A loop tryptophan, directly preceded by two acidic residues, marks the binding site on this Knr4/Smi1-like domain-containing protein from Dermacoccus. A nearby helix adds further acidic and hydrophobic side chains. The binder is a 94-residue miniprotein.

Target sequence: MSFTEYFSPDRFDSPATEDDLTHAEEKLGVTFPDDLRAFWLTTATYNGNVHMANGTDGPYLRVLHPSSVTKTGDIVVFGRGEDWDFGVVPGHPTRWVDVERDSGEELSELGATFVGFLESLRNEHAEQDDLFA

Starting binder: STRSQRLLERIAETAKRIDENAGDPGKIEKLRMLESKGGPVIPVNPDKPPSEEYLALLRRVRAEIEAGRIDLADPANFAWLKSAFAELRELAAQ

All structures and outcomes here come from computational prediction, with no experimental measurement behind them. Every mutation is in the binder. Each variant is compared with the baseline, the best design so far, and its mutations carry forward only if it improves on that design.

## Variant 1

T2M/R3L/R6F/K82N alters helices 1 and 4. T2 touches target L107, while R3, R6 and K82 form salt bridges with target D98, E100 and D130, respectively. The predicted effect is strongly negative, and no reliable binding pose emerges. Removing so much positive charge opposite an acidic surface is a plausible cause.

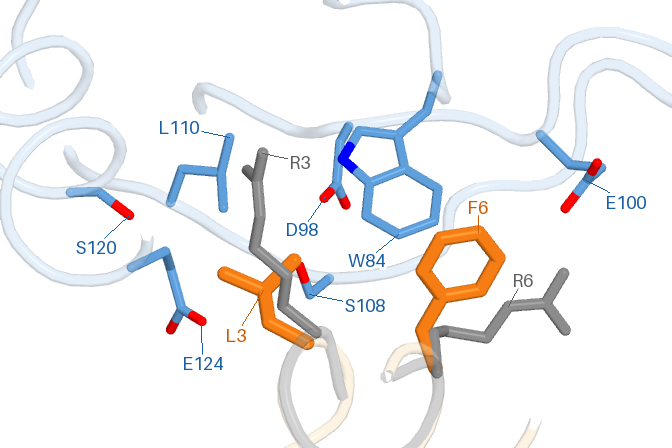
R3L and R6F near target W84, D98 and E100, overlaid on the baseline pose, with old side chains gray, new ones orange and target residues blue. The close-ups each come from a single predicted structure, whose polar contacts are dashed; the description keeps to bonds found in a majority of the models.

## Variant 2

R6N/L81V/F85K replaces the arginine against target W84 and the helix 4 residues against target L131 and F132. It is predicted to destabilize the complex greatly. The binder's placement becomes uncertain, perhaps because the variant both loses a salt bridge and weakens hydrophobic packing.

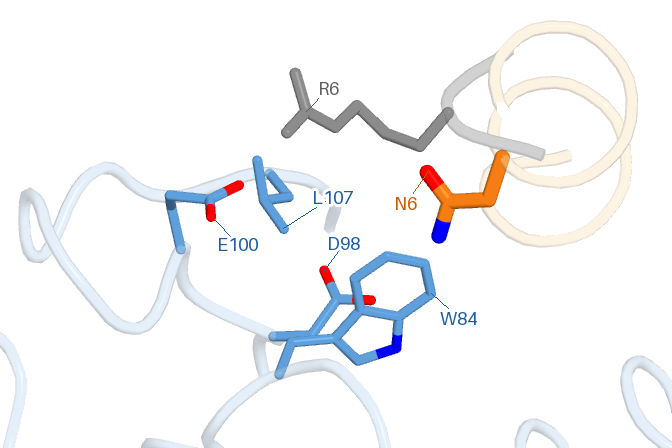
R6N near target W84, E100 and L107, overlaid on the baseline pose.

## Variant 3

In helix 1, R3Y/L7S/R10A removes salt bridges to target D98 and D83, along with the leucine against target Q128. The predicted effect is negative. New contacts cannot be assigned, but none of the replacements can pair with a carboxylate as arginine does.

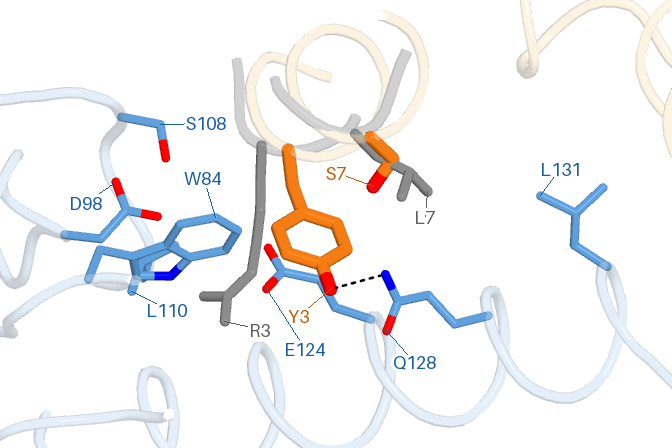
R3Y and L7S near target W84, D98, E124 and Q128.

## Variant 4

R6I/D24R/F78R/Q94R changes R6, paired with target E100, and F78, which lies against target E127, D130 and L131. Loop residues D24 and Q94 make no lasting contact. The set is predicted to destabilize the complex and leaves no dependable pose. Extra positive charge alone does not appear to compensate for the altered contacts.

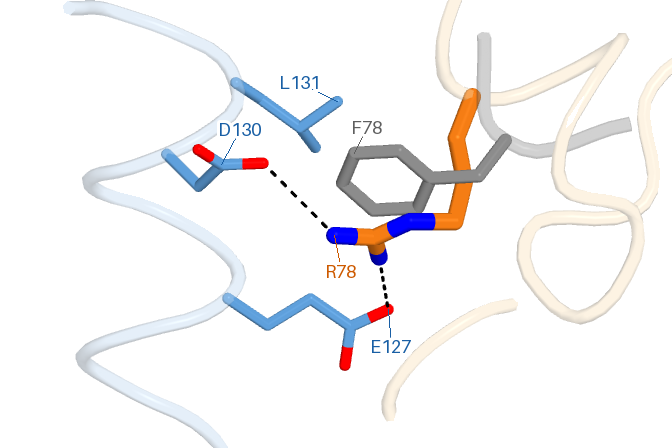
F78R beside target E127, D130 and L131.

## Variant 5

R3K/I11D/F78W affects contacts with target W84 and D98 (from R3), F132 (from I11) and L131 (from F78). Its predicted effect is negative, with the binding geometry unresolved. An aspartate beside target F132 may be costly, although the more conservative mutations could also contribute.

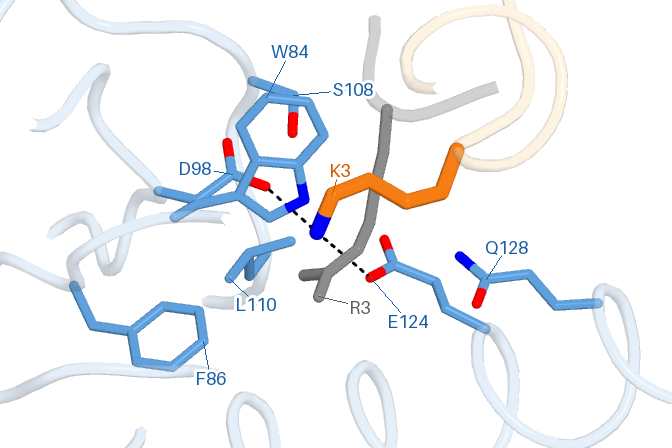
R3K near target W84, D98 and E124.

## Variant 6

R6K shortens a helix 1 side chain that touches target W84 and L107 and pairs with target E100. The predicted effect is neutral, so R6 stays. Lysine keeps the W84 contact and the salt bridge but loses L107, while binder R10 gains packing against target D83. Either long, basic side chain seems adequate here.

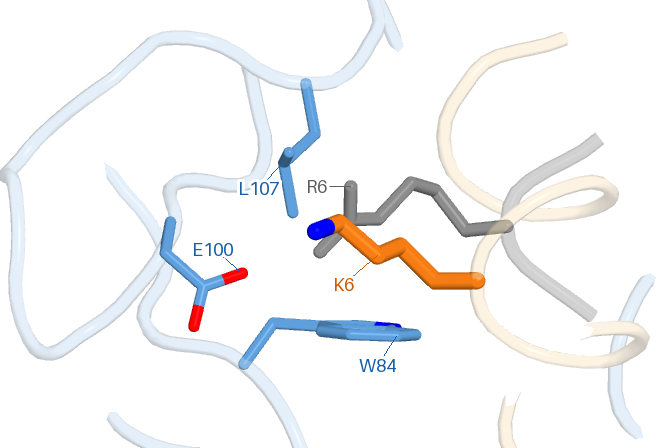
R6K with target W84, E100 and L107.

## Variant 7

T2V/R3E/R6M removes the threonine that hydrogen-bonds to the backbone of target L107 and both arginines against target W84. The variant is predicted to destabilize the complex. No pose is well supported, and repulsion between the new glutamate and target D98 and E124 is one possible reason.

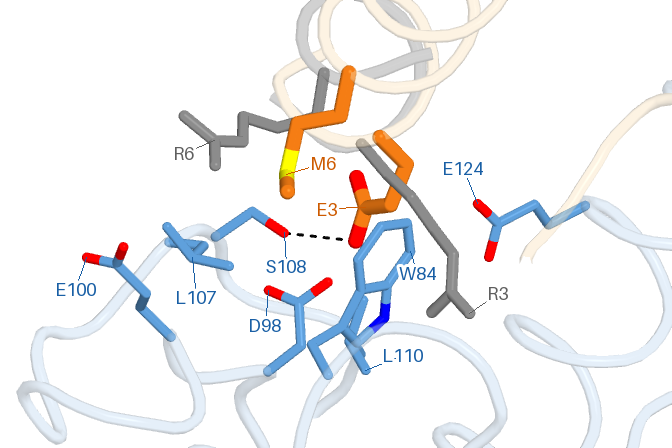
R3E and R6M near target W84, D98, E100 and E124.

## Variant 8

R3Q/P40M/F78I changes the partner of target D98, a loop proline against target F132 and the ring against target L131. The predicted effect is negative, and the binder finds no clear position. Both charge pairing and hydrophobic fit may suffer.

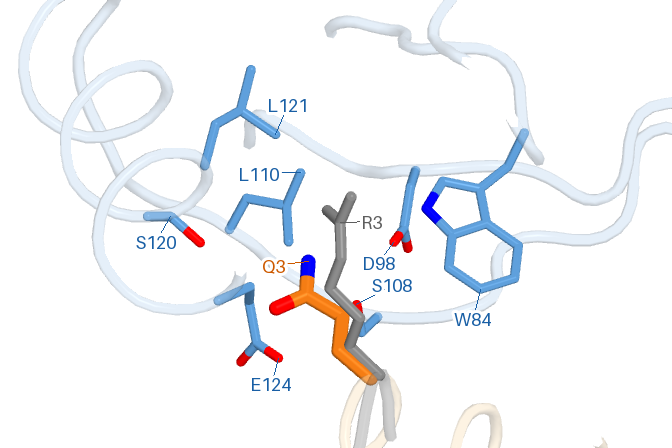
R3Q near target W84, D98 and E124, overlaid on the baseline pose.

## Variant 9

F78Q replaces only the helix 4 phenylalanine resting on target E127, D130 and L131. This is predicted to destabilize the complex, leaving no trustworthy pose. A flexible, polar amide probably cannot cover target L131 as a phenyl ring does.

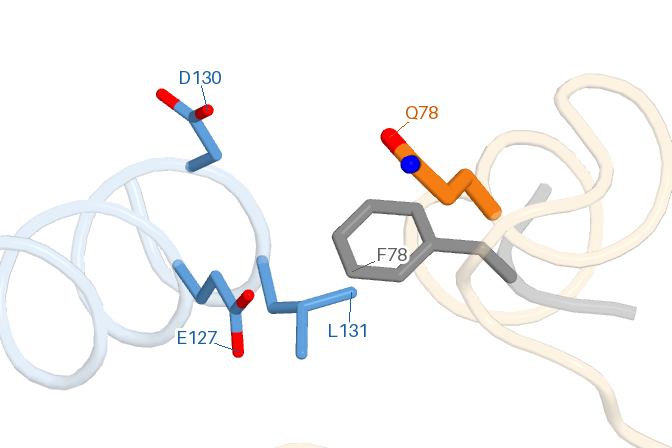
F78Q beside target E127, D130 and L131.

## Variant 10

R3H/R10L/P40F/K82V removes salt bridges to target D98, D83 and D130 and enlarges the loop residue against target F132. A negative effect is predicted. The interface is too uncertain to inspect, though the combined loss of charge is a likely contributor.

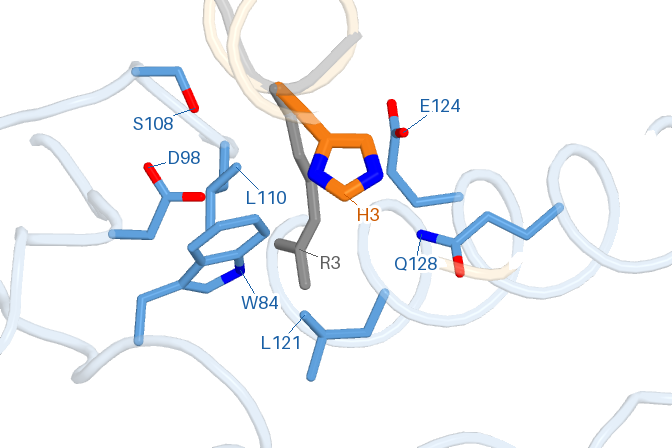
R3H near target W84, D98 and E124, overlaid on the baseline pose.

## Variant 11

In L7F/L72I/F85K, the original residues touch target Q128, graze target E127 and pack against target F132, respectively. The predicted effect is strongly negative, with no convincing pose. F85K also occurs in variant 2, which suggests a need for a hydrophobic residue there, but neither variant isolates it.

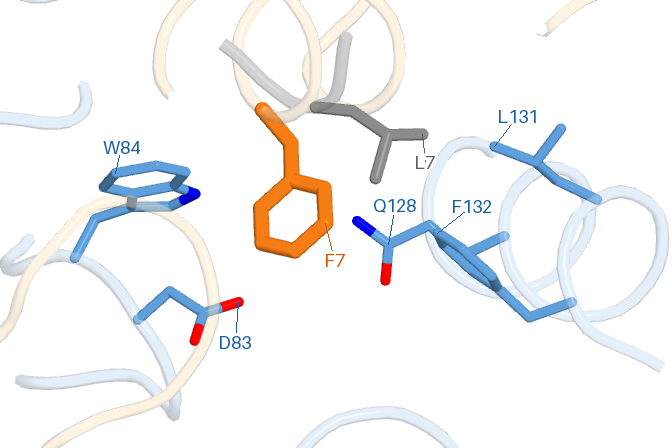
L7F near target Q128, L131 and F132.

## Variant 12

R10M replaces the helix 1 arginine that forms a salt bridge with target D83. It is predicted to stabilize the complex and joins the baseline. Methionine packs against target D83 and W84, so nonpolar contact with the tryptophan apparently outweighs the lost charge pair.

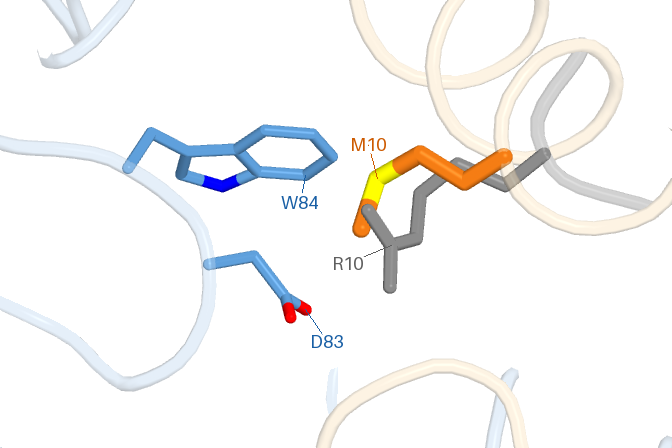
R10M with target D83 and W84.

## Variant 13

F78H changes the ring that now contacts target D130 and L131. The predicted effect is large and negative, and the pose becomes unreliable. Taken with F78Q, this suggests that position 78 needs hydrophobic bulk, which a smaller, polar ring fails to supply.

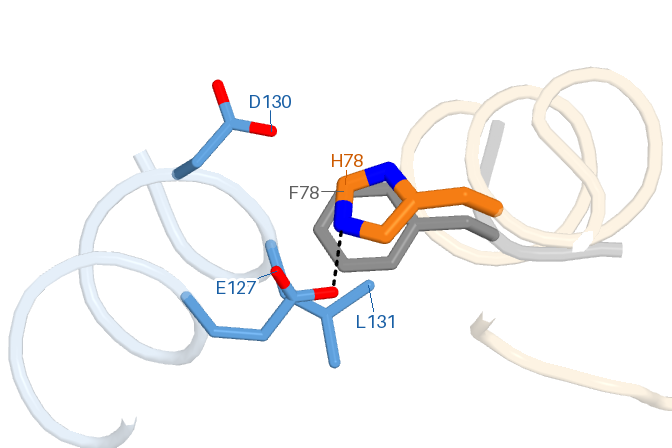
F78H beside target E127, D130 and L131.

## Variant 14

K37V/F78I/K82Y alters a loop lysine that brushes target E82 and two helix 4 residues against target D130 and L131. It is predicted to destabilize the complex markedly. New contacts are indeterminate, but losing both the F78 ring and the salt bridge from K82 to target D130 could loosen this helix's hold.

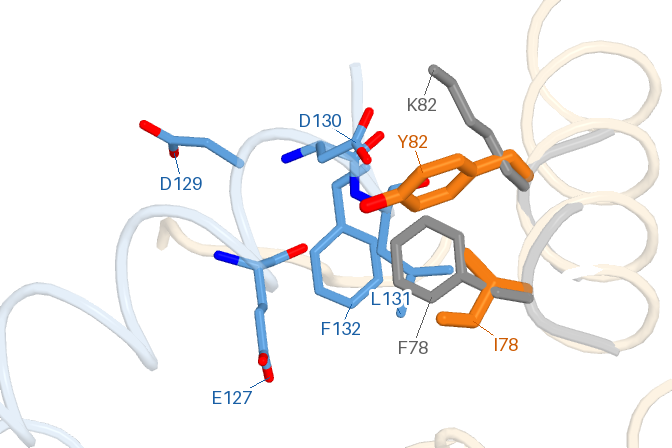
K82Y and F78I near target D130 and L131, overlaid on the baseline pose.

## Variant 15

R3E/L7F/R17E lies within helix 1. R3 now pairs with target D98 and E124, L7 only grazes target Q128, and R17 has no stable partner. The predicted effect is strongly negative, and no firm pose results. As in variant 7, reversing the charge at position 3 probably introduces repulsion.

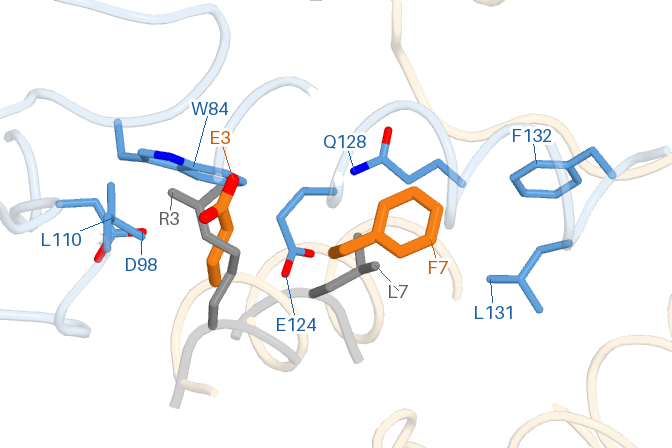
R3E and L7F near target D98, E124, Q128 and F132.

## Variant 16

R3N/M10H/R89I replaces R3 and M10, both against target W84, and helix 4 residue R89, which hydrogen-bonds to the backbone of target F132 and A133. Together they are predicted to destabilize the complex severely. Without a credible pose, the cost cannot be divided between the lost salt bridges, packing and hydrogen bonds.

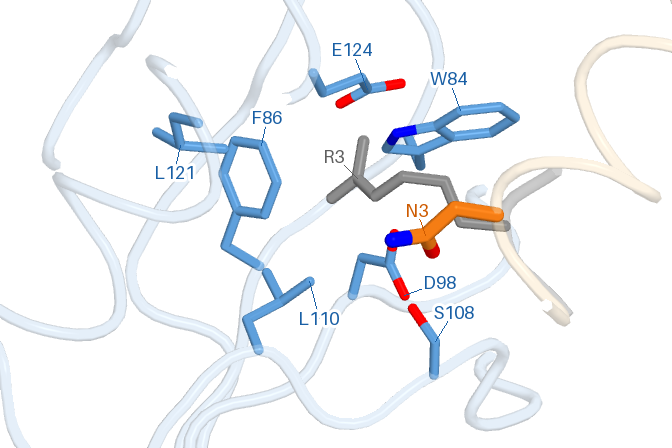
R3N near target W84, D98 and E124, overlaid on the baseline pose.

## Variant 17

T2F/S4R/L7F/M10K remodels helix 1. T2 contacts target L107 and S108, S4 has no steady partner, L7 grazes target Q128, and M10 lies against target D83 and W84. The predicted effect is strongly positive, and all four mutations enter the baseline.

F2 gives up the backbone hydrogen bond but packs against target W84 and L107, while F7 reaches target Q128, L131 and F132. R4 forms a salt bridge with target E127, and K10 restores one with target D83. Binder K82 loses its packing against target D130. Broader hydrophobic coverage and added charge pairing probably cooperate, though no mutation is isolated. L7F also appears in variants 11 and 15, whose losses may therefore stem from their other mutations.

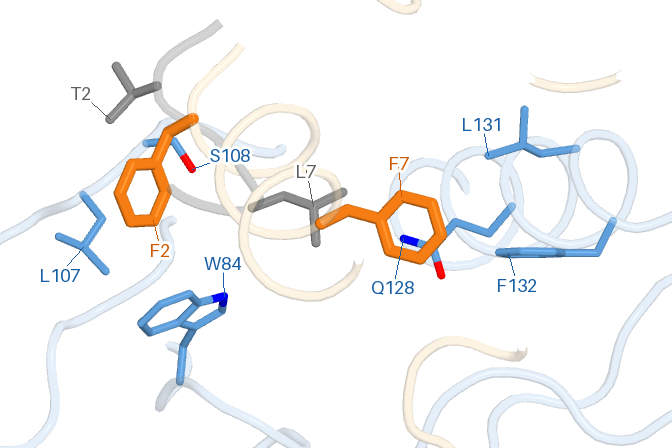
L7F and T2F with target W84, L107, Q128, L131 and F132.

## Variant 18

K37P/G38S/V41K changes a binder loop in which K37 and G38 lack persistent contacts and V41 just reaches target F132. The variant is predicted to stabilize the complex and becomes the baseline. S38 hydrogen-bonds to target E82, and K41 packs against target F132. P37 makes no steady contact, so any benefit from it may come through stiffening the loop.

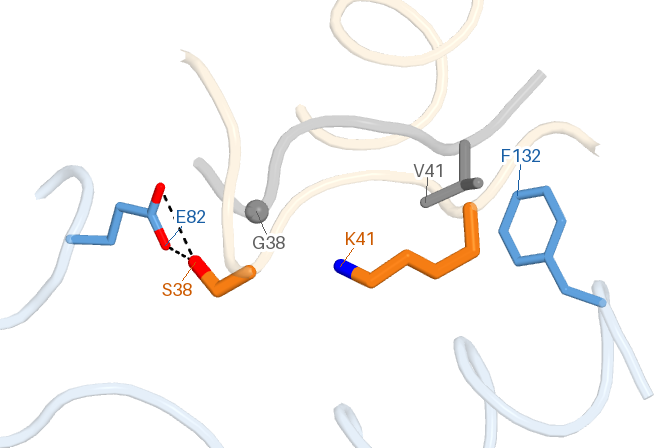
V41K and G38S with target F132 and E82.

## Variant 19

K41V reverts the loop lysine that lies against target F132. The predicted effect is negative, so K41 stays. Valine makes only marginal contact, suggesting that lysine's longer aliphatic chain is needed to reach the ring and contributes to the gain in variant 18.

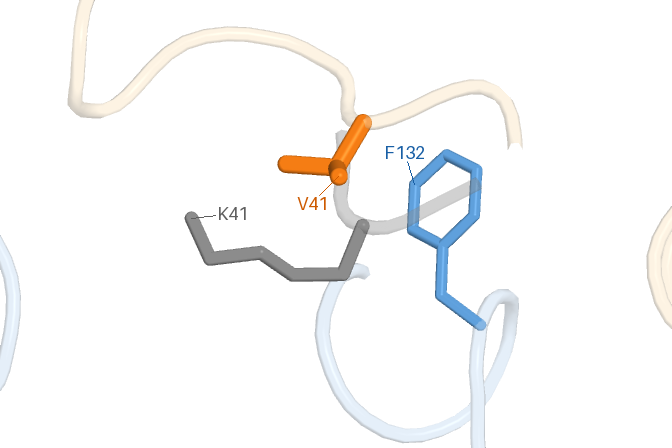
K41V beside target F132.

## Interface requirements

The best design is variant 18, which differs from the start by T2F/S4R/L7F/R10K/K37P/G38S/V41K. It is predicted to form a far more favorable complex, with a confidently modelled interface.

Final binder: SFRRQRFLEKIAETAKRIDENAGDPGKIEKLRMLESPSGPKIPVNPDKPPSEEYLALLRRVRAEIEAGRIDLADPANFAWLKSAFAELRELAAQ

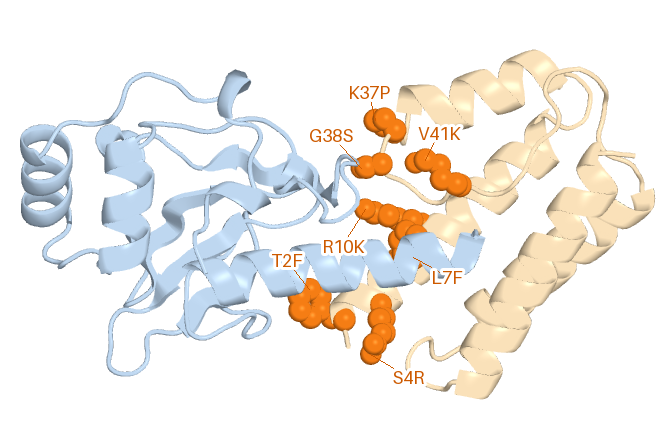
The final complex, with the target pale blue, the binder pale orange and side chains that differ from the start as orange spheres.

The predictions favor hydrophobic packing bordered by basic side chains. Binder F2, R3 and R6 cover target W84. Target L131 and F132 are enclosed by binder F7, I11, P40, L72, F78, L81 and F85, together with the long chain of K41. Single mutations give the clearest support for phenylalanine at position 78 and lysine at 41.

Around these patches, binder R3 pairs with target D98 and E124, R4 with E127, R6 and K10 with D83, and K82 with D130. Binder S38 hydrogen-bonds to target E82, and R89 to the backbone of target F132. Position 6 tolerates lysine, and position 10 can trade charge for methionine packing.

The predictions disfavor polar residues at position 78 and valine at 41. On evidence from combined mutations only, they also argue against replacing R3, especially with an acid, placing charges at 11 or 85, and removing several salt bridges at once.